User: The target is HD domain-containing protein.

Target sequence: MSALSLPPSIEAKLPKDPASTAALEHAHSILPTAIFNHSLRVYLHALHYGTHASLSLKEWPTWWADNTARAEALLFIASISHDVGTAAEHDGPQRFEVEGADAAKKICLEQGIDEADAHNVWTAIAIHTSAGVAERIDPLSRLVRLGVKADFTPPAQRNELVPGVDAASYAEIIEADLPRLEVERVLADAVVAQGNPCLNVEIDNLIWPSSEKHPKATWPGILMRAHVENPAHDGWQDGRNPAF

Starting binder: MTAKELIKVAISTLENYPENPTGNEYAQYMISYKIYSDLESVAVRLEELGDEQAKKAYKAVKKAIKKFYKFLDEGEDGNVDKSEFLADLKALL

Computed backbone of the complex, before any changes:
């Protein structure tokens, strides 16, 4: 229940409509600081791309340009909410992307966002780890995916994501106000913790504890497998960022 | 963005993949997923571009994507051999 206090430079960039405020407050109340900061950085990266990028903006400029305030609000709700499914409060039978999407859609509808826009937010969150899918479905989903990739891409490759946009310098600016706090480890641990209590830690029972929760060859499934196969490891020995 | 620039991104992506990990399989699976994810992003951009060089590069990138996905899905030990994919992509420059 701590009062939310953001750096003024960050707060000034955030939408102020009721739905965005509700999503921000919810995420703040349930996410660890590392994941909360990450979710804000995803929005800021995605907003930066939406306003500066030349990538495929021609395919959806009417989505962005026709109502910028709406576009920014939907992008914010999707970005700030995209990992809420990793929180215990939203742990359910589906993979965390879907559980988080359900939570965000509920907020949208409660705050009066129409069904089509709420479904667009749901889609962007549900598929944000689905490489090749998120980039192709619609502008909102593509921007959220791009924001996530920007936040996890190592600095040396970050400007390759969208040529002509200096995401690496922008990341330094926003990370000064929103520190990473080892988010790669914190997020991976949160996803793995949802793999059920390990009452039977035998290989067959733990490799794929749930086809719904940690499906094979998905991001959460790969994390679960990595954890099962190397539970004692302390992460990357040379300080290299995992392939998030 | 040109097809040549995207091919260079794909090459850079694969060059960051370690062929002989030093016994940290957790890191290798996570790196393999990141390579797969980054190559999918390149493939989408190549498909959108659609010129002749982009079409050739798309096929080469999808070949690598298929191998990485199979590695991730089947849970094989070791790593993916990237040498053929790198050679194919470099030949398009």
């Amino acid at each position: 229940m701590s009062a939310l206090s953001l750096p003024p430079s960050i707060e000034a960039k955030l939408p102020k409509d009721p739905a965005s405020t509700a999503a921000l407050e919810h995420a703040h109340s349930i996410l660890p600081t590392a994941i909360f900061n990450h979710s804000l950085r995803v929005y800021l990266h995605a907003l930066h791309y939406g306003t500066h990028a030349s990538l495929s903006l021609k395919e959806w400029p009417t989505w962005w340009a026709d109502n910028t305030a709406r576009a920014e609000a939907l992008l914010f709700i999707a970005s700030i909410s995209h990992d809420v499914g990793t929180a215990a409060e939203h742990d359910g039978p589906q993979r965390f992307e879907v559980e988080g999407a359900d939570a965000a859609k509920k907020i949208c509808l409660e705050q009066g966002i129409d069904e089509a826009d709420a479904h667009n937010v749901w889609t962007a969150i549900a598929i944000h780890t689905s490489a090749g899918v998120a980039e192709r479905i619609d502008p909102l989903s593509r921007l959220v995916r791009l924001g996530v990739k920007a936040d996890f891409t190592p600095p040396a490759q970050r400007n390759e994501l969208v040529p002509g946009v200096d995401a690496a310098s922008y990341a330094e600016i926003i990370e000064a106000d929103l520190p990473r706090l080892e988010v790669e480890r914190v997020l991976a641990d949160a996803v793995v913790a949802q793999g059920n209590p390990c009452l039977n830690v035998e290989i067959d029972n733990l490799i794929w504890p749930s086809s719904e929760k940690h499906p094979k060859a998905t991001w959460p499934g790969i994390l679960m497998r990595a954890h099962v196969e190397n539970p004692a490891h302390d992460g990357w020995q040379d300080g290299r960022n995992p392939a998030f | 963005m040109t097809a040549k620039e995207l091919i260079k991104v794909a090459i850079s992506t694969l060059e960051n993949y370690p062929e002989n990990p030093t016994g940290n399989e957790y890191a290798q699976y996570m790196i393999s997923y990141k390579i797969y994810s980054d190559l999918e992003s390149v493939a989408v951009r190549l498909e959108e571009l659609g010129d002749e060089q982009a079409k050739k590069a798309y096929k080469a990138v999808k070949k690598a994507i298929k191998k990485f996905y199979k590695f991730l899905d089947e849970g094989e030990d070791g790593n993916v051999d990237k040498s053929e994919f790198l050679a194919d992509l470099k030949a398009l420059l």

Structures and binding outcomes here are all computed, and none is measured.

Binder S37, in helix 2, hydrogen-bonds to target R145 and K149. How does S37->K rate?

Advisor: Very harmful, the predictions say, so the starting design remains the current lead. No reliable pose emerges. Lysine probably crowds the site and repels those two positive residues.

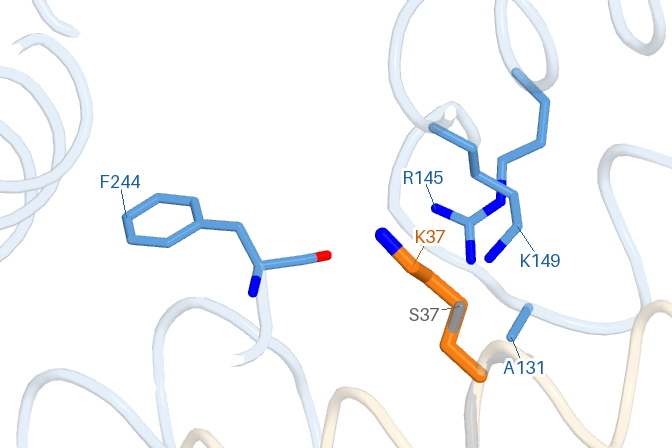
S37->K overlaid on the earlier pose near target R145 and K149, with the old side chain gray, the new orange and target residues blue. These views use one predicted model apiece and draw its polar contacts as dashes; the discussion ignores those that don't recur across predictions.

User: Binder L72, in helix 3, rests against target I222. Does L72->F hold the target more firmly?

Advisor: Yes, more firmly by prediction, and this variant becomes the current lead. F72 keeps the I222 contact and its backbone hydrogen-bonds to target R225, while binder Y29 loses its bond to that arginine. The larger ring may fill this hydrophobic patch better.

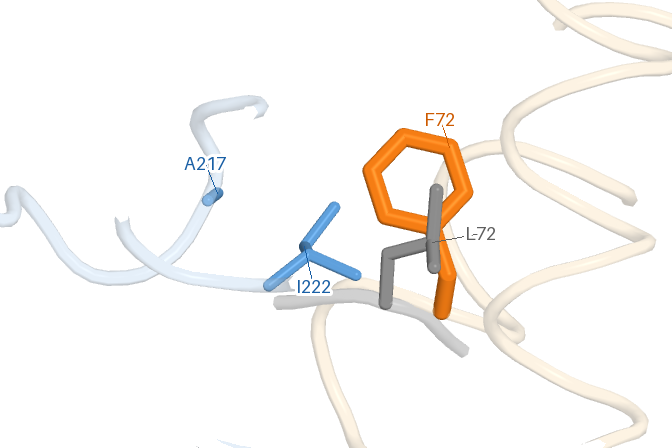
L72->F beside target A217 and I222.

User: Binder E5, in helix 1, has no consistent target contact. What is the expected effect of E5->Q?

Advisor: It is expected to diminish binding sharply, leaving no dependable pose. The contacts don't explain why.

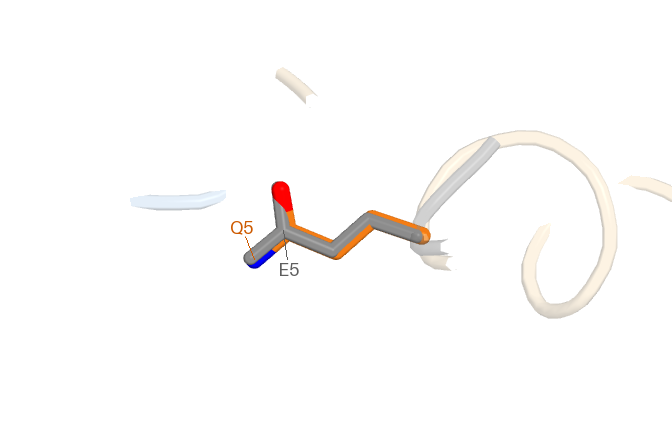
E5->Q overlaid on the earlier pose, with no target residue close enough to draw.

User: Binder E40, in helix 2, lies against target A131 and G132. How would you rate E40->Y?

Advisor: Very harmful, most likely, as the complex cannot be modelled with confidence. Tyrosine may fit poorly against this loop, and it removes a negative charge near target R136.

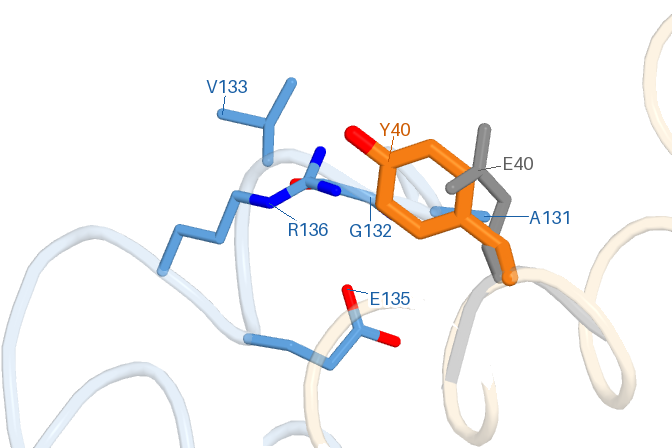
E40->Y overlaid on the earlier pose near target A131, G132 and R136.

User: Does E40->K, at that same loop contact, bind more firmly than the current lead?

Advisor: No, far less firmly by prediction, again without a trustworthy pose. Both replacements remove the acid, suggesting that its charge matters near target R136.

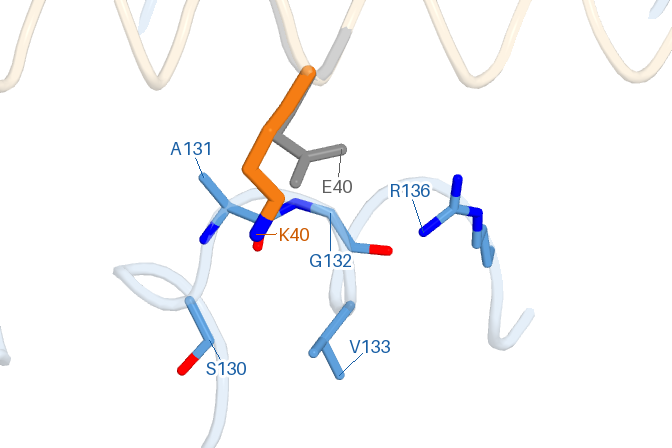
E40->K overlaid on the earlier pose near target A131, G132 and R136.

User: Binder Y26, in helix 2, touches target E229. What should Y26->N do?

Advisor: It is expected to weaken binding greatly, and the binder's placement becomes uncertain. Asparagine probably cannot replace the ring's broad packing surface.

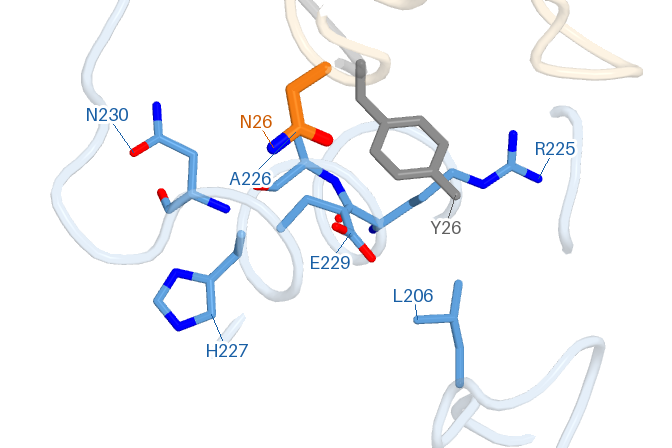
Y26->N overlaid on the earlier pose near target A226, E229 and N230.

User: Binder M30, in helix 2, nestles against target I222, A226 and A243. Rate M30->V.

Advisor: Neutral, most likely, so the current lead keeps methionine. V30 retains I222 and A243 and trades A226 for P242. This patch seems to accept either hydrophobic shape.

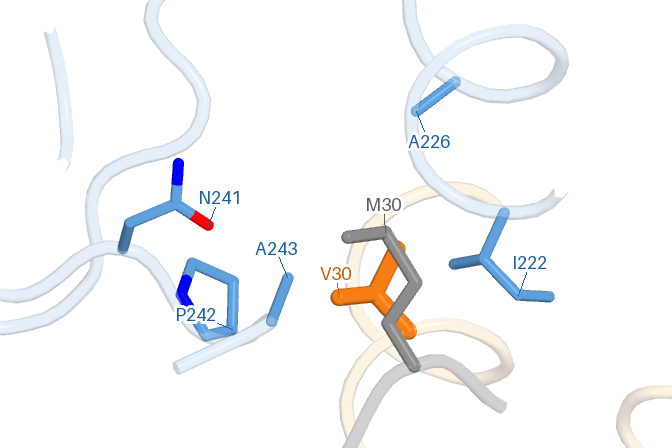
M30->V among target I222, A226, P242 and A243.

User: Binder E48, in helix 2, forms a salt bridge with target R142. Does E48->S tighten binding?

Advisor: No, predicted binding is much weaker. S48 makes no lasting target contact, presumably being too short and uncharged. A new salt bridge from binder E40 to target R136 does not compensate.

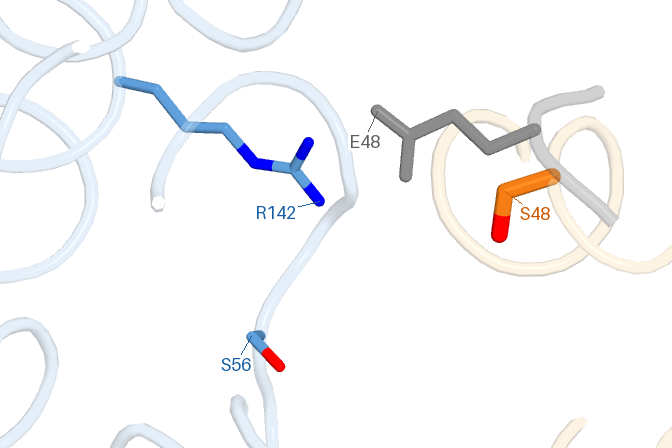
E48->S near target S56 and R142.

User: Binder M1, ahead of helix 1, touches target P163. What is expected of M1->W?

Advisor: A large predicted loss of binding, with no reliable pose. The rigid indole may not fit where flexible methionine does.

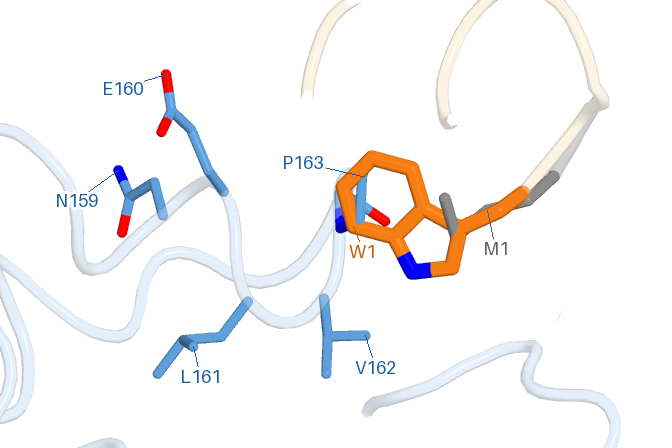
M1->W overlaid on the earlier pose near target L161, V162 and P163.

User: In the current lead, binder S37 hydrogen-bonds to target R145. How does S37->W rate?

Advisor: Very harmful, most likely, with no convincing complex predicted. Since lysine and tryptophan both fare badly, the site probably has room only for a small side chain.

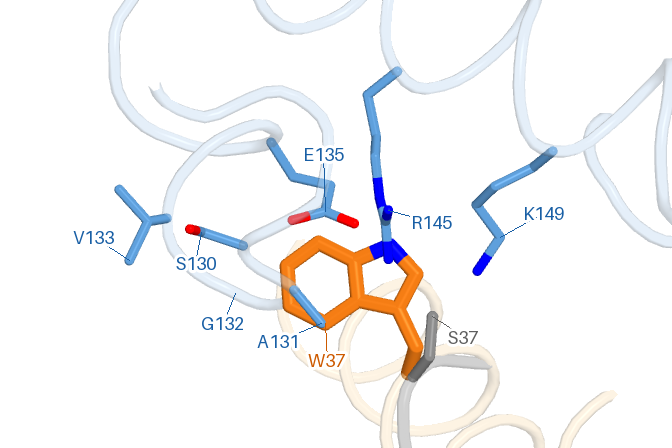
S37->W overlaid on the earlier pose near target E135, R145 and K149.

User: Binder D38, in helix 2, forms a salt bridge with target K149. Does D38->E give a firmer hold?

Advisor: No, the modelled hold is less firm. E38 only grazes K149. The charge is unchanged, so the extra methylene probably misplaces the carboxylate.

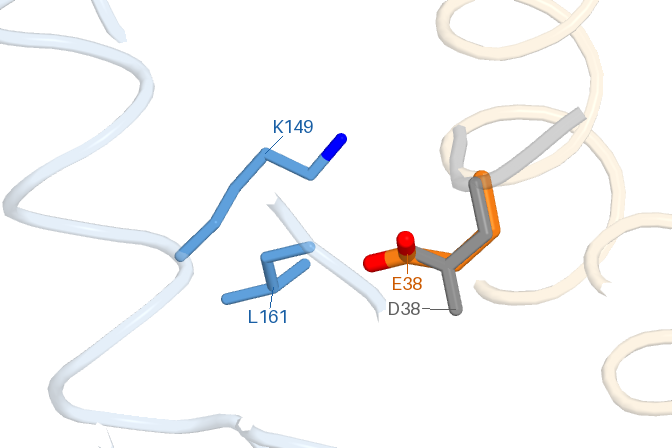
D38->E near target K149 and L161.

User: Binder R45, in helix 2, sits close to the like-charged target R142. What effect should R45->Y have?

Advisor: It is expected to enhance binding, and this variant becomes the current lead, keeping F72. Y45 packs against R142, probably replacing repulsion with a favorable contact between ring and arginine. Binder E5 also gains contact with target P163, and binder K34 with target A243.

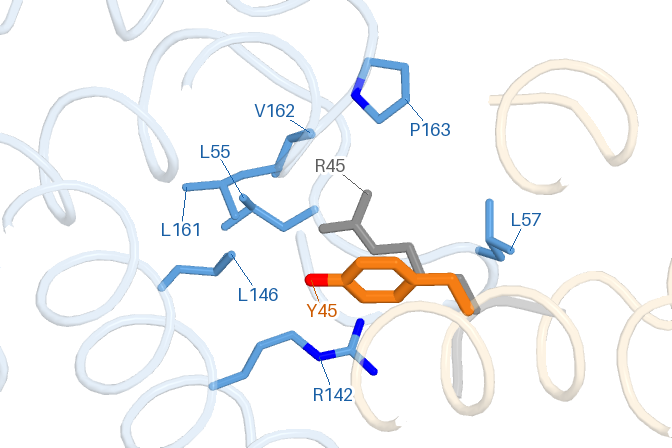
R45->Y near target R142, L146 and L161.

User: Binder Y36, in helix 2, leans on target A131. Rate Y36->L.

Advisor: Very harmful, by prediction. L36 has no stable target contact. Binder I31, K34 and D73 lose their contact with target P242, contact with A243 and backbone bond to K216, respectively, although binder S37 gains a hydrogen bond to target K149. The ring's reach may help seat the whole binder.

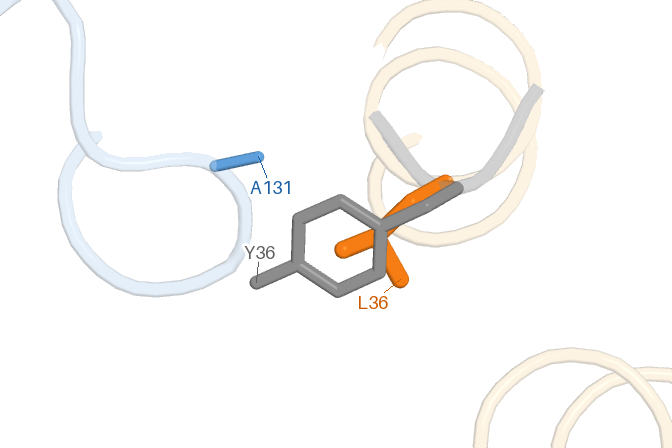
Y36->L beside target A131.

User: Binder D38 still pairs with target K149. Is the target held more firmly with D38->N?

Advisor: No, far less firmly in the prediction. N38 makes a hydrogen bond in place of the salt bridge. Binder I31 and D73 stop packing against target P242 and A217, and binder K62 nears the like-charged target R136. Taken with the glutamate result, this suggests both charge and length matter.

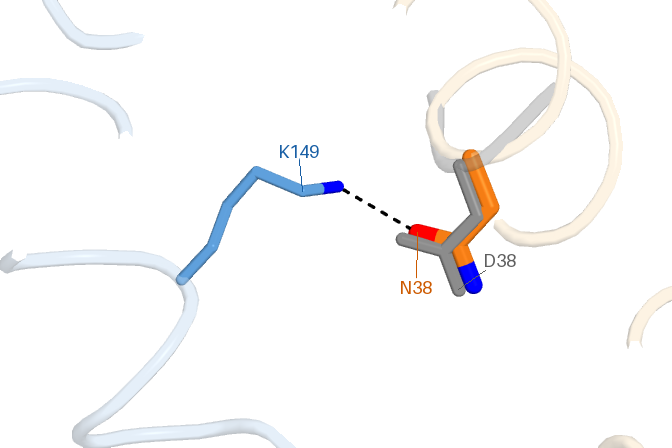
D38->N beside target K149.

User: Binder F72 contacts target A217 and I222, and its backbone bonds to target R225. What is expected of F72->L?

Advisor: It is expected to diminish binding. L72 keeps only I222, while binder K34 and D73 lose their packing against target A243 and A217. The ring's apparent advantage therefore holds with Y45 present.

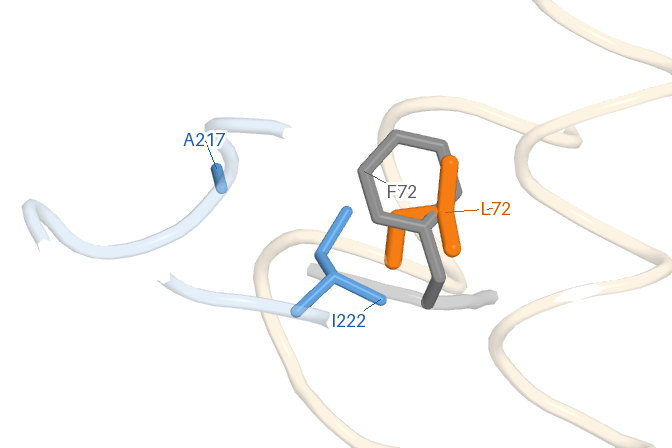
F72->L beside target A217 and I222.

User: Binder E5 now touches target P163. How does E5->W rate?

Advisor: Very harmful, most likely, as no dependable pose is found. Bulk alone is a doubtful explanation, since glutamine, close to glutamate in size, also fares badly.

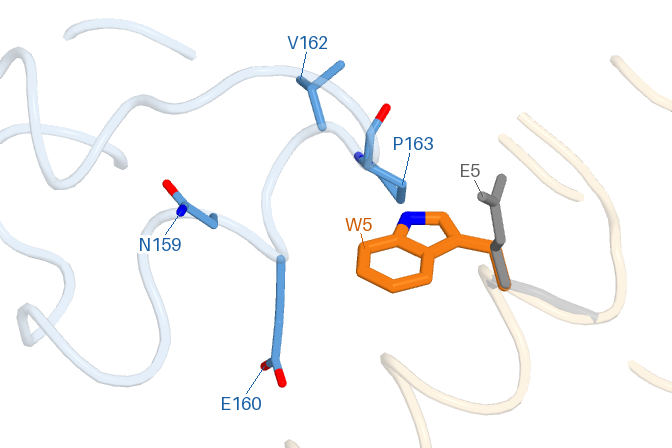
E5->W overlaid on the earlier pose near target E160 and P163.

User: Does E5->G, at that same contact with target P163, bind more firmly?

Advisor: No, far less firmly by prediction, with the pose again uncertain. Every replacement tried here removes the negative charge, which may matter, but the contacts don't establish a cause.

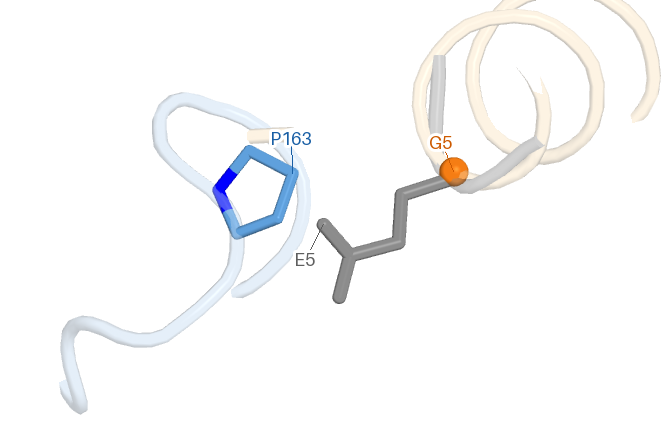
E5->G overlaid on the earlier pose near target P163.

User: Which design is best overall?

Advisor: The one carrying L72->F/R45->Y. It is predicted to bind far better than the starting design, with a confidently modelled interface.

Final binder: MTAKELIKVAISTLENYPENPTGNEYAQYMISYKIYSDLESVAVYLEELGDEQAKKAYKAVKKAIKKFYKFFDEGEDGNVDKSEFLADLKALL

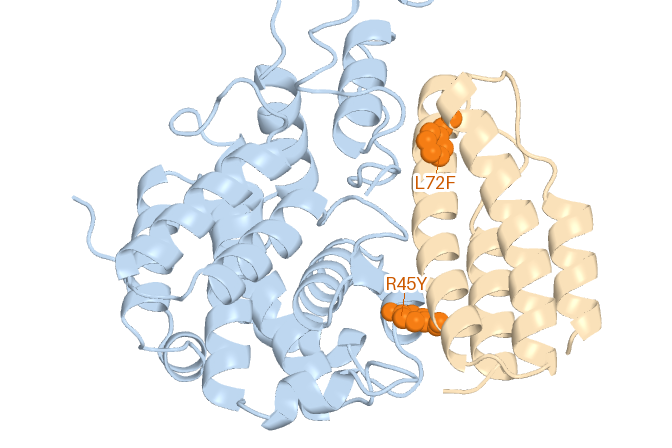
The final complex, with the target pale blue, the binder pale orange and the substituted side chains as orange spheres.

User: What does this target want from a binder?

Advisor: The predictions favor an interface carried mainly by binder helix 2, with acids facing the target's basic residues. Binder D38 pairs with target K149 and binder E48 with target R142, while binder E40 lies against the target's A131 and G132 loop. Binder position 37 favors a small hydrogen-bonding side chain for target R145.

Aromatic rings are favored at four binder positions: Y26 against target E229, Y36 against target A131, Y45 against target R142, and F72 against target A217 and I222. Binder position 30 accepts methionine or valine beside target I222 and A243. Binder Y33 and E47 also engage the target, at W219 and R136 respectively, but no variant tests them.

The predictions argue against positive charge at binder positions 37, 40 and 45, bulk at 37, neutralizing the acids, lengthening D38 or shrinking the rings at 26, 36 and 72. They also favor keeping binder M1 and E5 beside target P163, though the reason for E5's sensitivity remains unclear.